# Reshaping a nanobody against a Bacteroides stercoris repeat protein

The target is a tetratricopeptide repeat protein from Bacteroides stercoris, or possibly one domain of it.

Target sequence: MKWFILSFIGVLLWSCQGKTSSGTDGDEQVSVPDTVLAYKYKESGKKKSANGNQHGAIDDYTKAICFNPNYDTAYHNRGVVKAAIGDYNGAISDYNKAIEIIRKYVFRRTWI

Starting nanobody (VHH): QVQLVESGGGLVRPGGSLRLSCAASGSISSFNIMGWYRQAPGKQRELVARIAKYGIIDYADSVKGRFTISRDNAKNAVYLQMNSLKPEDTAVYYCNALNFDGPEREYWGQGTQVTVSS

Here is the predicted structure of the unmutated complex.
Amino acid sequence: MKWFILSFIGVLLWSCQGKTSSGTDGDEQVSVPDTVLAYKYKESGKKKSANGNQHGAIDDYTKAICFNPNYDTAYHNRGVVKAAIGDYNGAISDYNKAIEIIRKYVFRRTWI
Amino acid sequence: QVQLVESGGGLVRPGGSLRLSCAASGSISSFNIMGWYRQAPGKQRELVARIAKYGIIDYADSVKGRFTISRDNAKNAVYLQMNSLKPEDTAVYYCNALNFDGPEREYWGQGTQVTVSS
Repeated sequence: MKWFILSFIGVLLWSCQGKTSSGTDGDEQVSVPDTVLAYKYKESGKKKSANGNQHGAIDDYTKAICFNPNYDTAYHNRGVVKAAIGDYNGAISDYNKAIEIIRKYVFRRTWI
Repeated sequence: QVQLVESGGGLVRPGGSLRLSCAASGSISSFNIMGWYRQAPGKQRELVARIAKYGIIDYADSVKGRFTISRDNAKNAVYLQMNSLKPEDTAVYYCNALNFDGPEREYWGQGTQVTVSS
């Protein structure tokens, strides 16, 4: 568990800052999300939305997704906030992504 | 600490029905996937049904058309309606829940006995 968390912090931070990590030249690298950091951003977004800071919430949910691209709850929550500010197409896109992710988990034969 | 508590098991004749319930106690926002597994004596635990948020469901082939899974997200509860029960359905039924909010976490109930017998 600690290895999983630590291995992905550096890679995800590079991607989220608009720069692509180039440390994967020819090496087989498993992209493992930073689920702890992603959770922290998802919780921060939830607090911001509850306090009426909808754009700040979207930003935090976007960071959560960047650190965990398979974070169904962050996509769903971002969609809810997008709908609340009238971005209905963005909301639908986020809802569809959340559904796509969870379908993969539901039909997964084994858990590791 | 999260605990899953099953109820609704019992003895029923073939062709009968039972409804299993499982509710989570403790502080947790919600589960991504909840489900039911079963284990008969001398056999490995097997999936019966899983239900995700947004209503996505997976049934084992042996129970399709006879069992119906549902969930109540507000209560963090999952239910299994078991109709047309057969002796082969006799097992301990376990509630299971998966949370992907942060590191993946899996929770199991202690199980409830279902016996289908003449």

The site is largely helical. It combines a nonpolar patch around target Ile99, Ile102, Tyr105 and Val106 with the polar side chains of target Lys42, Tyr71 and Asp72. Numbering runs sequentially along each chain and follows no antibody scheme.

Every structure and binding effect described here is computed, not measured. Each mutant is built from and compared with the parent sequence, meaning the best design so far.

## 1. R50N

Binder Arg50, in CDR2, hydrogen-bonds to the backbone of target Val106 and Arg108. The R50N mutant's affinity is estimated to be far higher than that of the parent sequence.

Asn50 only grazes the target, but binder Tyr37, Leu47 and Lys53 gain contacts with target Arg109, Thr110 and Thr73, respectively, while some packing on target Val106 and Phe107 is lost. Removing the long arginine may let the framework settle closer. R50N is carried forward.

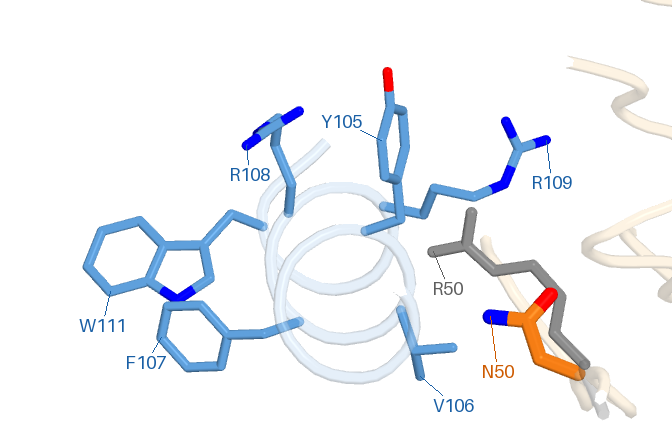
R50N is shown with the old side chain in gray, the new in orange, and target residues including Val106, Arg108 and Arg109 in blue. In every panel, a dashed line is a polar contact in that particular model; the text follows the consensus of the predictions, so the two can differ.

## 2. D58N, E104I, E106L

Binder Asp58 rests against target Val106 and hydrogen-bonds to Thr110. Binder Glu104 brushes target Tyr105, and binder Glu106 forms a salt bridge with target Arg109. Together, the substitutions are predicted to compromise affinity severely.

No reliable binding arrangement emerges. Losing the salt bridge is a plausible cause, although three acidic groups disappear at once.

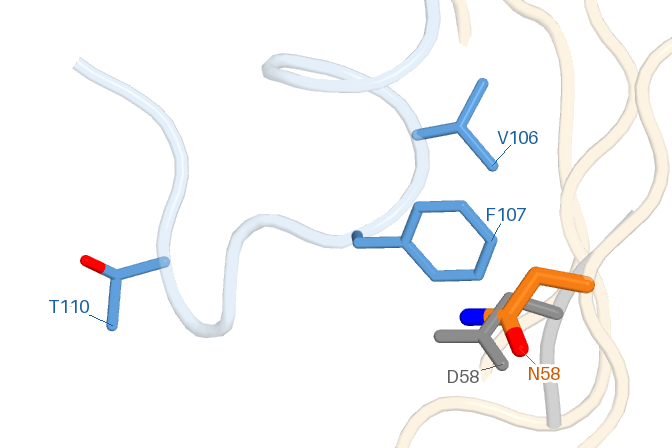
D58N is shown beside target Val106, Phe107 and Thr110.

## 3. A52L, Y54L, L98E

Binder Ala52 lightly touches target Ile102 and Val106, and binder Leu98 lies against target Tyr105 and Arg109. Binder Tyr54 hydrogen-bonds to target Asp72 and nestles among His76, Ala98, Ile99 and Ile102. Once these substitutions are made, the binder is expected to grip far more loosely than the parent sequence does.

The mutant cannot be placed with confidence. Crowding, the missing ring and a charge in place of a packed leucine could each contribute.

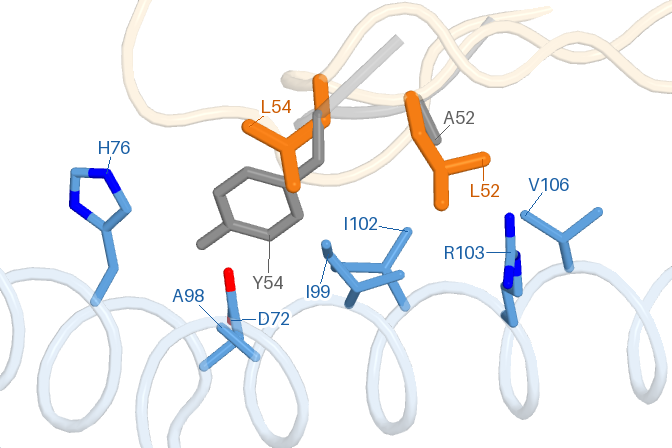
Y54L and A52L are overlaid on the parent pose near target Asp72, His76, Ile102 and Val106.

## 4. Y54D, F100D, E106G

Binder Tyr54 sits between target His76 and Ile102, binder Phe100 covers target Ile102 and Tyr105, and binder Glu106 pairs with target Arg109. What these substitutions do to predicted binding is weaken it greatly.

There is no trustworthy pose to inspect. Aspartates are probably poor replacements for rings on a nonpolar surface beside the acidic target Asp72, and glycine cannot keep the salt bridge.

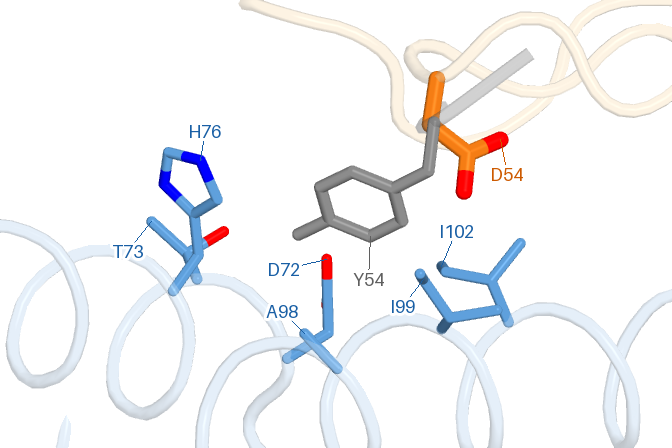
Y54D is overlaid on the parent pose among target Asp72, His76, Ile99 and Ile102.

## 5. N99S

Binder Asn99, in CDR3, makes no lasting target contact. The N99S mutant's affinity is estimated to be close to that of the parent sequence.

Ser99 is equally unengaged, which may explain the tolerance, although binder Leu98 loses its packing against target Tyr105. The parent sequence still carries only R50N.

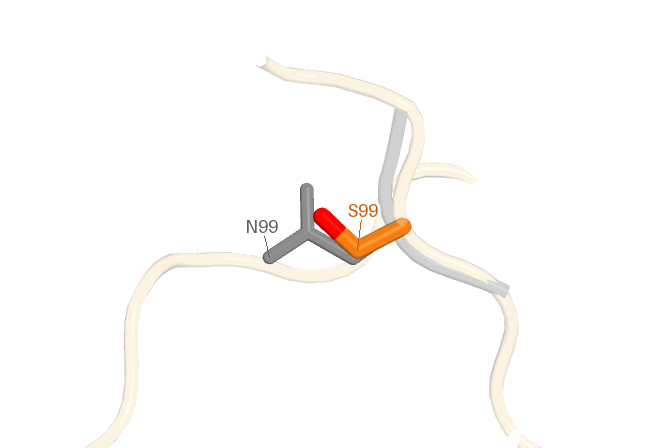
N99S is shown with no target residue near enough to draw.

## 6. N32L, D101W, G102Q

Binder Asn32 hydrogen-bonds to target Asp72, and binder Gly102 skims target Thr35, Tyr39 and Tyr71. Binder Asp101 meets the target through packing on Tyr39, a salt bridge to Lys42 and a hydrogen bond to Tyr71. These substitutions sharply compromise computed affinity.

Leu32 and Gln102 find no steady partners, and Trp101 contacts only target Tyr71. A new salt bridge from binder Lys53 to target Asp72 apparently cannot make up for the lost polar pairings.

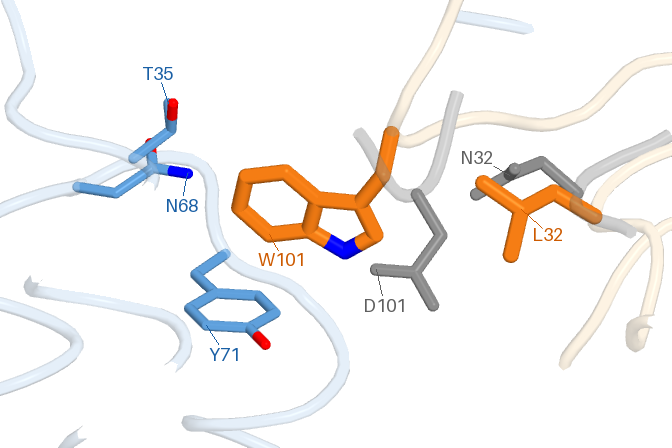
D101W and N32L appear near target Thr35, Asn68 and Tyr71, with the parent overlaid on the mutant's pose.

## 7. Y54K, I56R, F100Y

Binder Tyr54, Ile56 and Phe100 all press against target Ile102, with Ile56 also reaching target Arg103. With these substitutions, the binder is predicted to hold the target much more loosely than the parent sequence does.

Modelling yields no dependable complex. The two new positive charges may be unwelcome on a nonpolar patch bordered by an arginine.

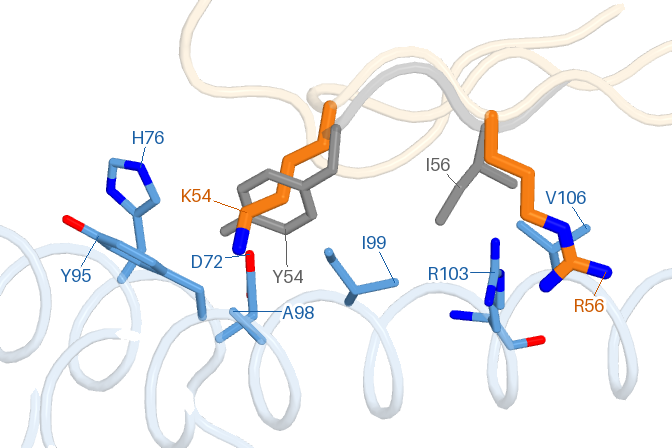
Y54K and I56R are overlaid on the parent pose near target Asp72, Ile99 and Arg103.

## 8. Y54P

Binder Tyr54 supplies both a hydrogen bond to target Asp72 and broad ring packing. What Y54P does to modelled binding is weaken it.

The nanobody adopts a different pose, in which Pro54 has no stable contact. Because this substitution stands alone, it suggests that the tyrosine helps set the binding orientation, though proline may also distort the loop.

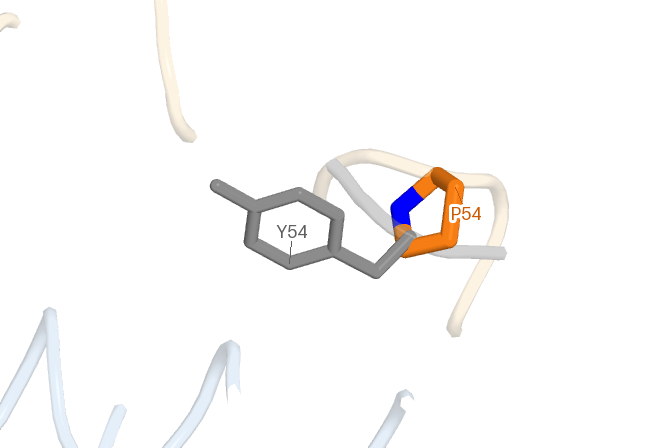
Y54P is shown with the parent overlaid on the mutant's pose and no target residue near enough to draw.

## 9. Y54H

Histidine replaces the same binder Tyr54, whose ring lies against target His76, Ala98, Ile99 and Ile102. The Y54H mutant's affinity is estimated to be lower than that of the parent sequence.

The pose changes again, and His54 meets target Val80. Aromatic character alone seems insufficient: the smaller, more polar ring probably cannot fill this spot while also reaching target Asp72.

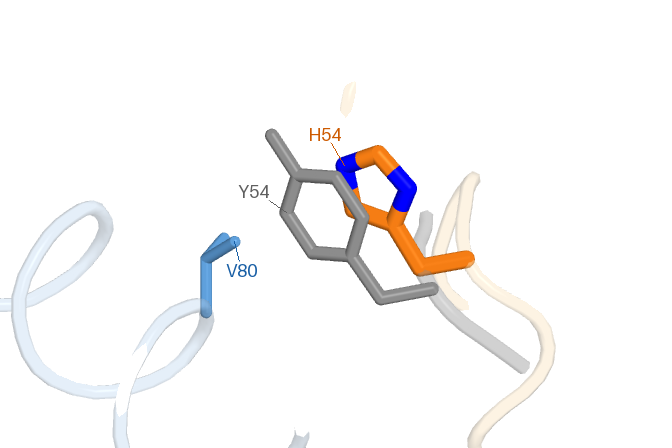
Y54H appears beside target Val80, with the parent overlaid on the mutant's pose.

## 10. I33V, F100Y, D101G

Binder Ile33 and Phe100 both contact target Tyr105, while binder Asp101 bonds with target Lys42 and Tyr71. The substitutions are predicted to compromise affinity.

Val33 makes only glancing contact, Tyr100 adds a hydrogen bond to target Asp72, and the Gly101 backbone bonds to target Asn68. The lost salt bridge and thinner packing may outweigh these gains.

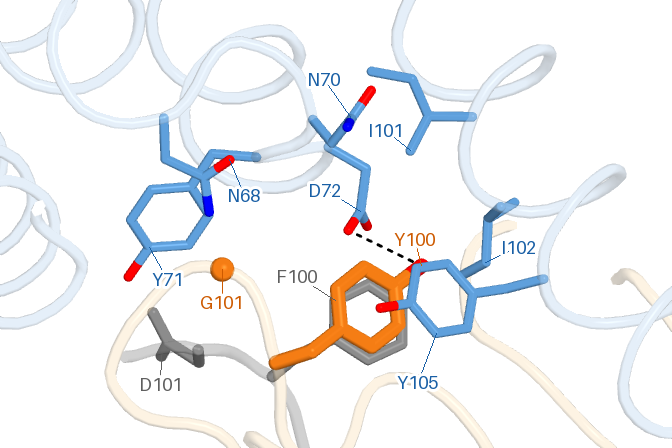
F100Y and D101G are shown with target Asn68, Tyr71, Asp72 and Tyr105.

## 11. D58A, F100L, R105K

Binder Asp58 contacts target Val106 and Thr110, binder Phe100 covers target Ile102 and Tyr105, and binder Arg105 has no steady partner. Once these substitutions are made, the binder is expected to grip more tightly than the parent sequence does.

Ala58 makes little contact, Leu100 keeps target Tyr105, and Lys105 stays unengaged. Binder Ile56 regains target Val106, but the contacts do not clearly explain the improvement. All three substitutions join R50N in the parent sequence.

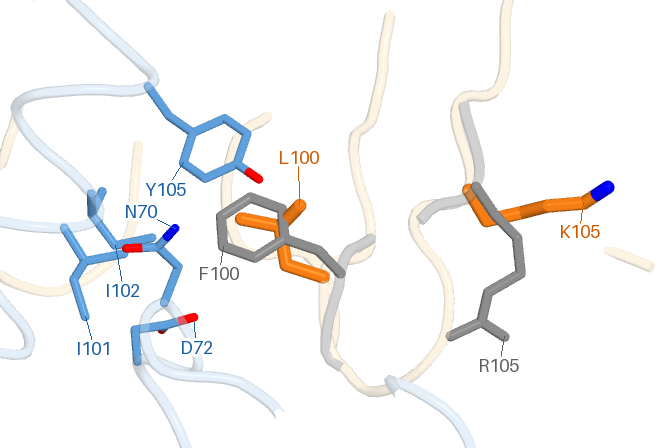
F100L and R105K are shown with target Asp72, Ile102 and Tyr105.

## 12. I56L, L98F, L100K

Binder Ile56 lies across target Ile102, Arg103 and Val106, while binder Leu98 and Leu100 touch target Tyr105. The predicted effect of these substitutions is to weaken binding greatly.

Lys100 gains a salt bridge to target Asp72, and Phe98 keeps target Tyr105. However, Leu56 loses target Ile102, and binder Tyr37, Leu47 and Tyr54 each lose contact somewhere. Altered side-chain shapes may disturb the fit, but no single substitution can be blamed.

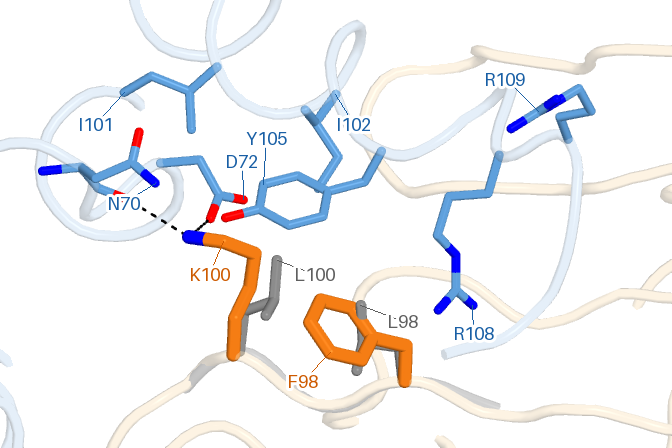
L100K and L98F are shown with target Asn70, Asp72, Tyr105 and Arg109.

## 13. K53Y, G102L, P103Y

Binder Lys53 grazes target Asp72, Thr73 and Ile102. Binder Gly102 passes near target Tyr39, and binder Pro103 rests on target Thr35 and Val36. These substitutions heavily compromise modelled affinity.

Leu102 engages target Thr35, Val36 and Tyr39, but neither new tyrosine finds a steady partner, and binder Ile56 slips from target Ile102 and Arg103. The glycine and proline may support a loop shape that suits the site.

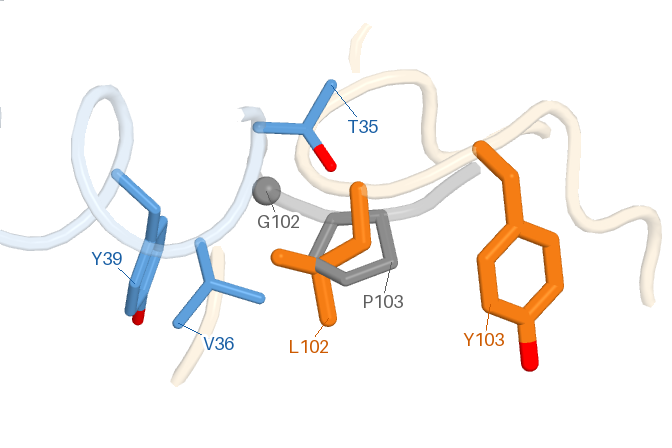
G102L and P103Y are shown with target Thr35, Val36 and Tyr39.

## 14. I56A

Binder Ile56 spans target Ile102, Arg103 and Val106. Once I56A is made, the binder is predicted to grip far more loosely than the parent sequence does.

Ala56 scarcely reaches target Val106. Binder Ile33 and Asn50 pick up contacts, while binder Tyr37, Leu47 and Tyr54 lose some. This lone substitution suggests that isoleucine's nonpolar bulk helps seat the wider interface.

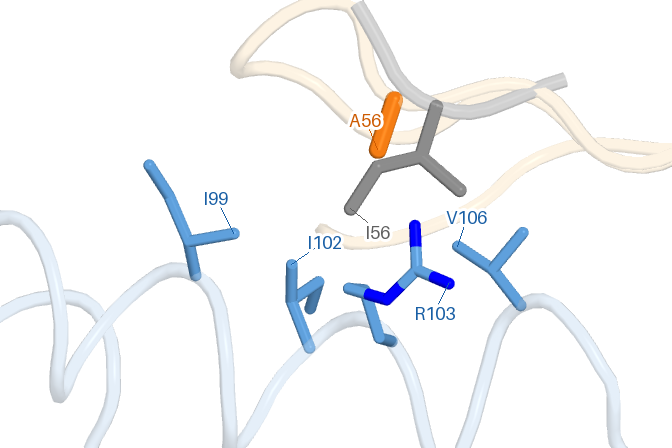
I56A is shown with target Ile99, Ile102, Arg103 and Val106.

## 15. I33F, Y54S, P103D

Binder Ile33 contacts target Tyr105, Val106 and Arg109, binder Tyr54 links target Asp72 to the nonpolar patch, and binder Pro103 meets target Thr35 and Val36. This mutant's affinity is estimated to be far below that of the parent sequence.

No convincing pose is found. Losing Tyr54 is a likely contributor, given the single substitutions there, and Phe33 may add crowding.

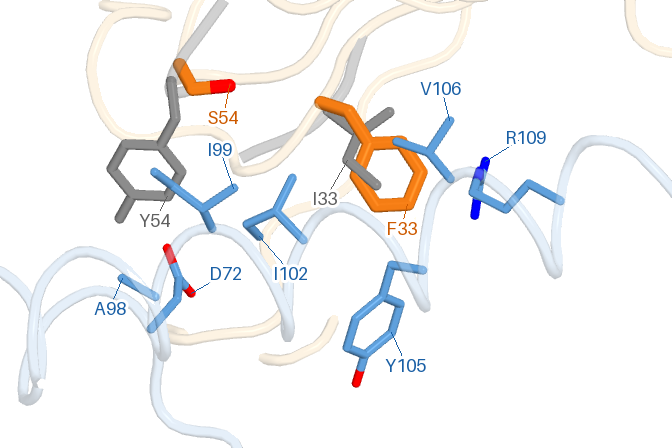
Y54S and I33F are overlaid on the parent pose near target Asp72, Ile102, Tyr105 and Val106.

## 16. N32D, L98E, L100Y

Binder Asn32 hydrogen-bonds to target Asp72 and touches Ile102, while binder Leu98 and Leu100 lean on target Tyr105. What these substitutions do to computed binding is weaken it drastically.

Glu98 and Tyr100 still contact target Tyr105, but Asp32 disengages and binder Tyr54 loses target Asp72 and Ala98. Repulsion between binder Asp32 and target Asp72 is one possible cause.

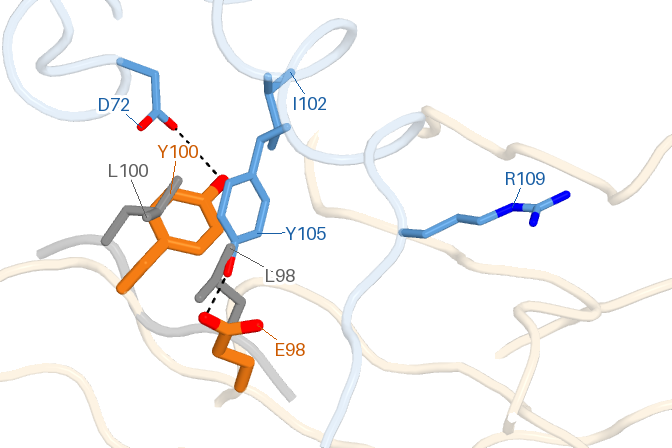
L100Y and L98E are shown with target Asp72, Ile102, Tyr105 and Arg109.

## 17. K53N, A58D, L100K

Binder Lys53 brushes target Asp72, Thr73 and Ile102, binder Ala58 skims target Val106 and Thr110, and binder Leu100 contacts target Tyr105. This mutant's affinity is estimated to be higher than that of the parent sequence.

Asn53 remains peripheral, and the restored Asp58 rests on target Val106. Lys100 forms a salt bridge with target Asp72, hydrogen-bonds to the target's Asn70 backbone and Tyr105, and keeps the packing on that ring. Lysine plausibly suits this boundary between nonpolar and acidic surfaces, but mutant 12 also carries it, so context matters. All three substitutions are kept.

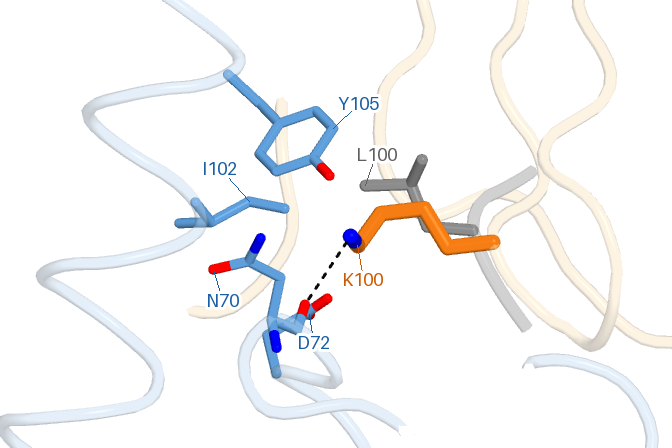
L100K is shown with target Asn70, Asp72, Ile102 and Tyr105.

## What the target wants from a binder

Mutant 17 is the best design overall, with predicted binding far stronger than at the start. Its net substitutions are R50N, K53N, F100K and R105K.

Final sequence: QVQLVESGGGLVRPGGSLRLSCAASGSISSFNIMGWYRQAPGKQRELVANIANYGIIDYADSVKGRFTISRDNAKNAVYLQMNSLKPEDTAVYYCNALNKDGPEKEYWGQGTQVTVSS

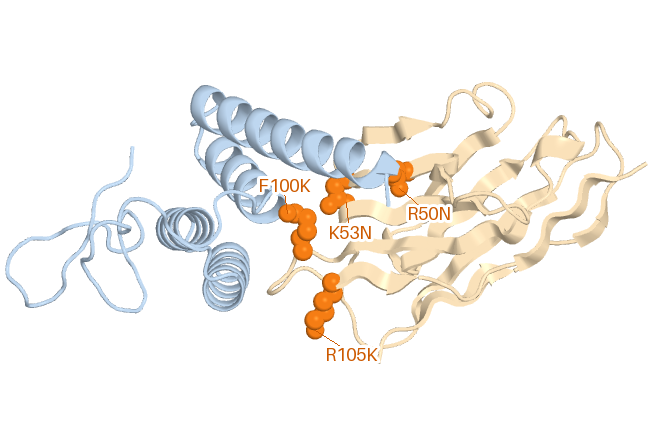
The final complex shows the target in pale blue, the binder in pale orange and the side chains that differ from the start as orange spheres.

The predictions most clearly favor three binder features, each tested alone. Tyrosine at 54 covers the nonpolar patch while bonding to target Asp72, and isoleucine at 56 supplies bulk against target Ile102 and Arg103. Asparagine at 50, in place of arginine, appears to let the framework reach target Arg109 and Thr110.

Evidence from combined substitutions is less certain. It favors binder Ile33 and Leu98 around target Tyr105, a neutral hydrogen-bonding side chain at binder position 32, and the binder's Gly102 and Pro103 left intact. It also favors complementary charges, with binder Lys100, Asp101 and Glu106 facing target Asp72, Lys42 and Arg109, respectively, although leucine also serves at position 100.

The predictions disfavor replacing binder Tyr54 or trimming Ile56, along with combinations that put charges on the nonpolar patch or remove the salt bridges. They favor adding polar contacts at the edge of that patch while preserving the packing at its center.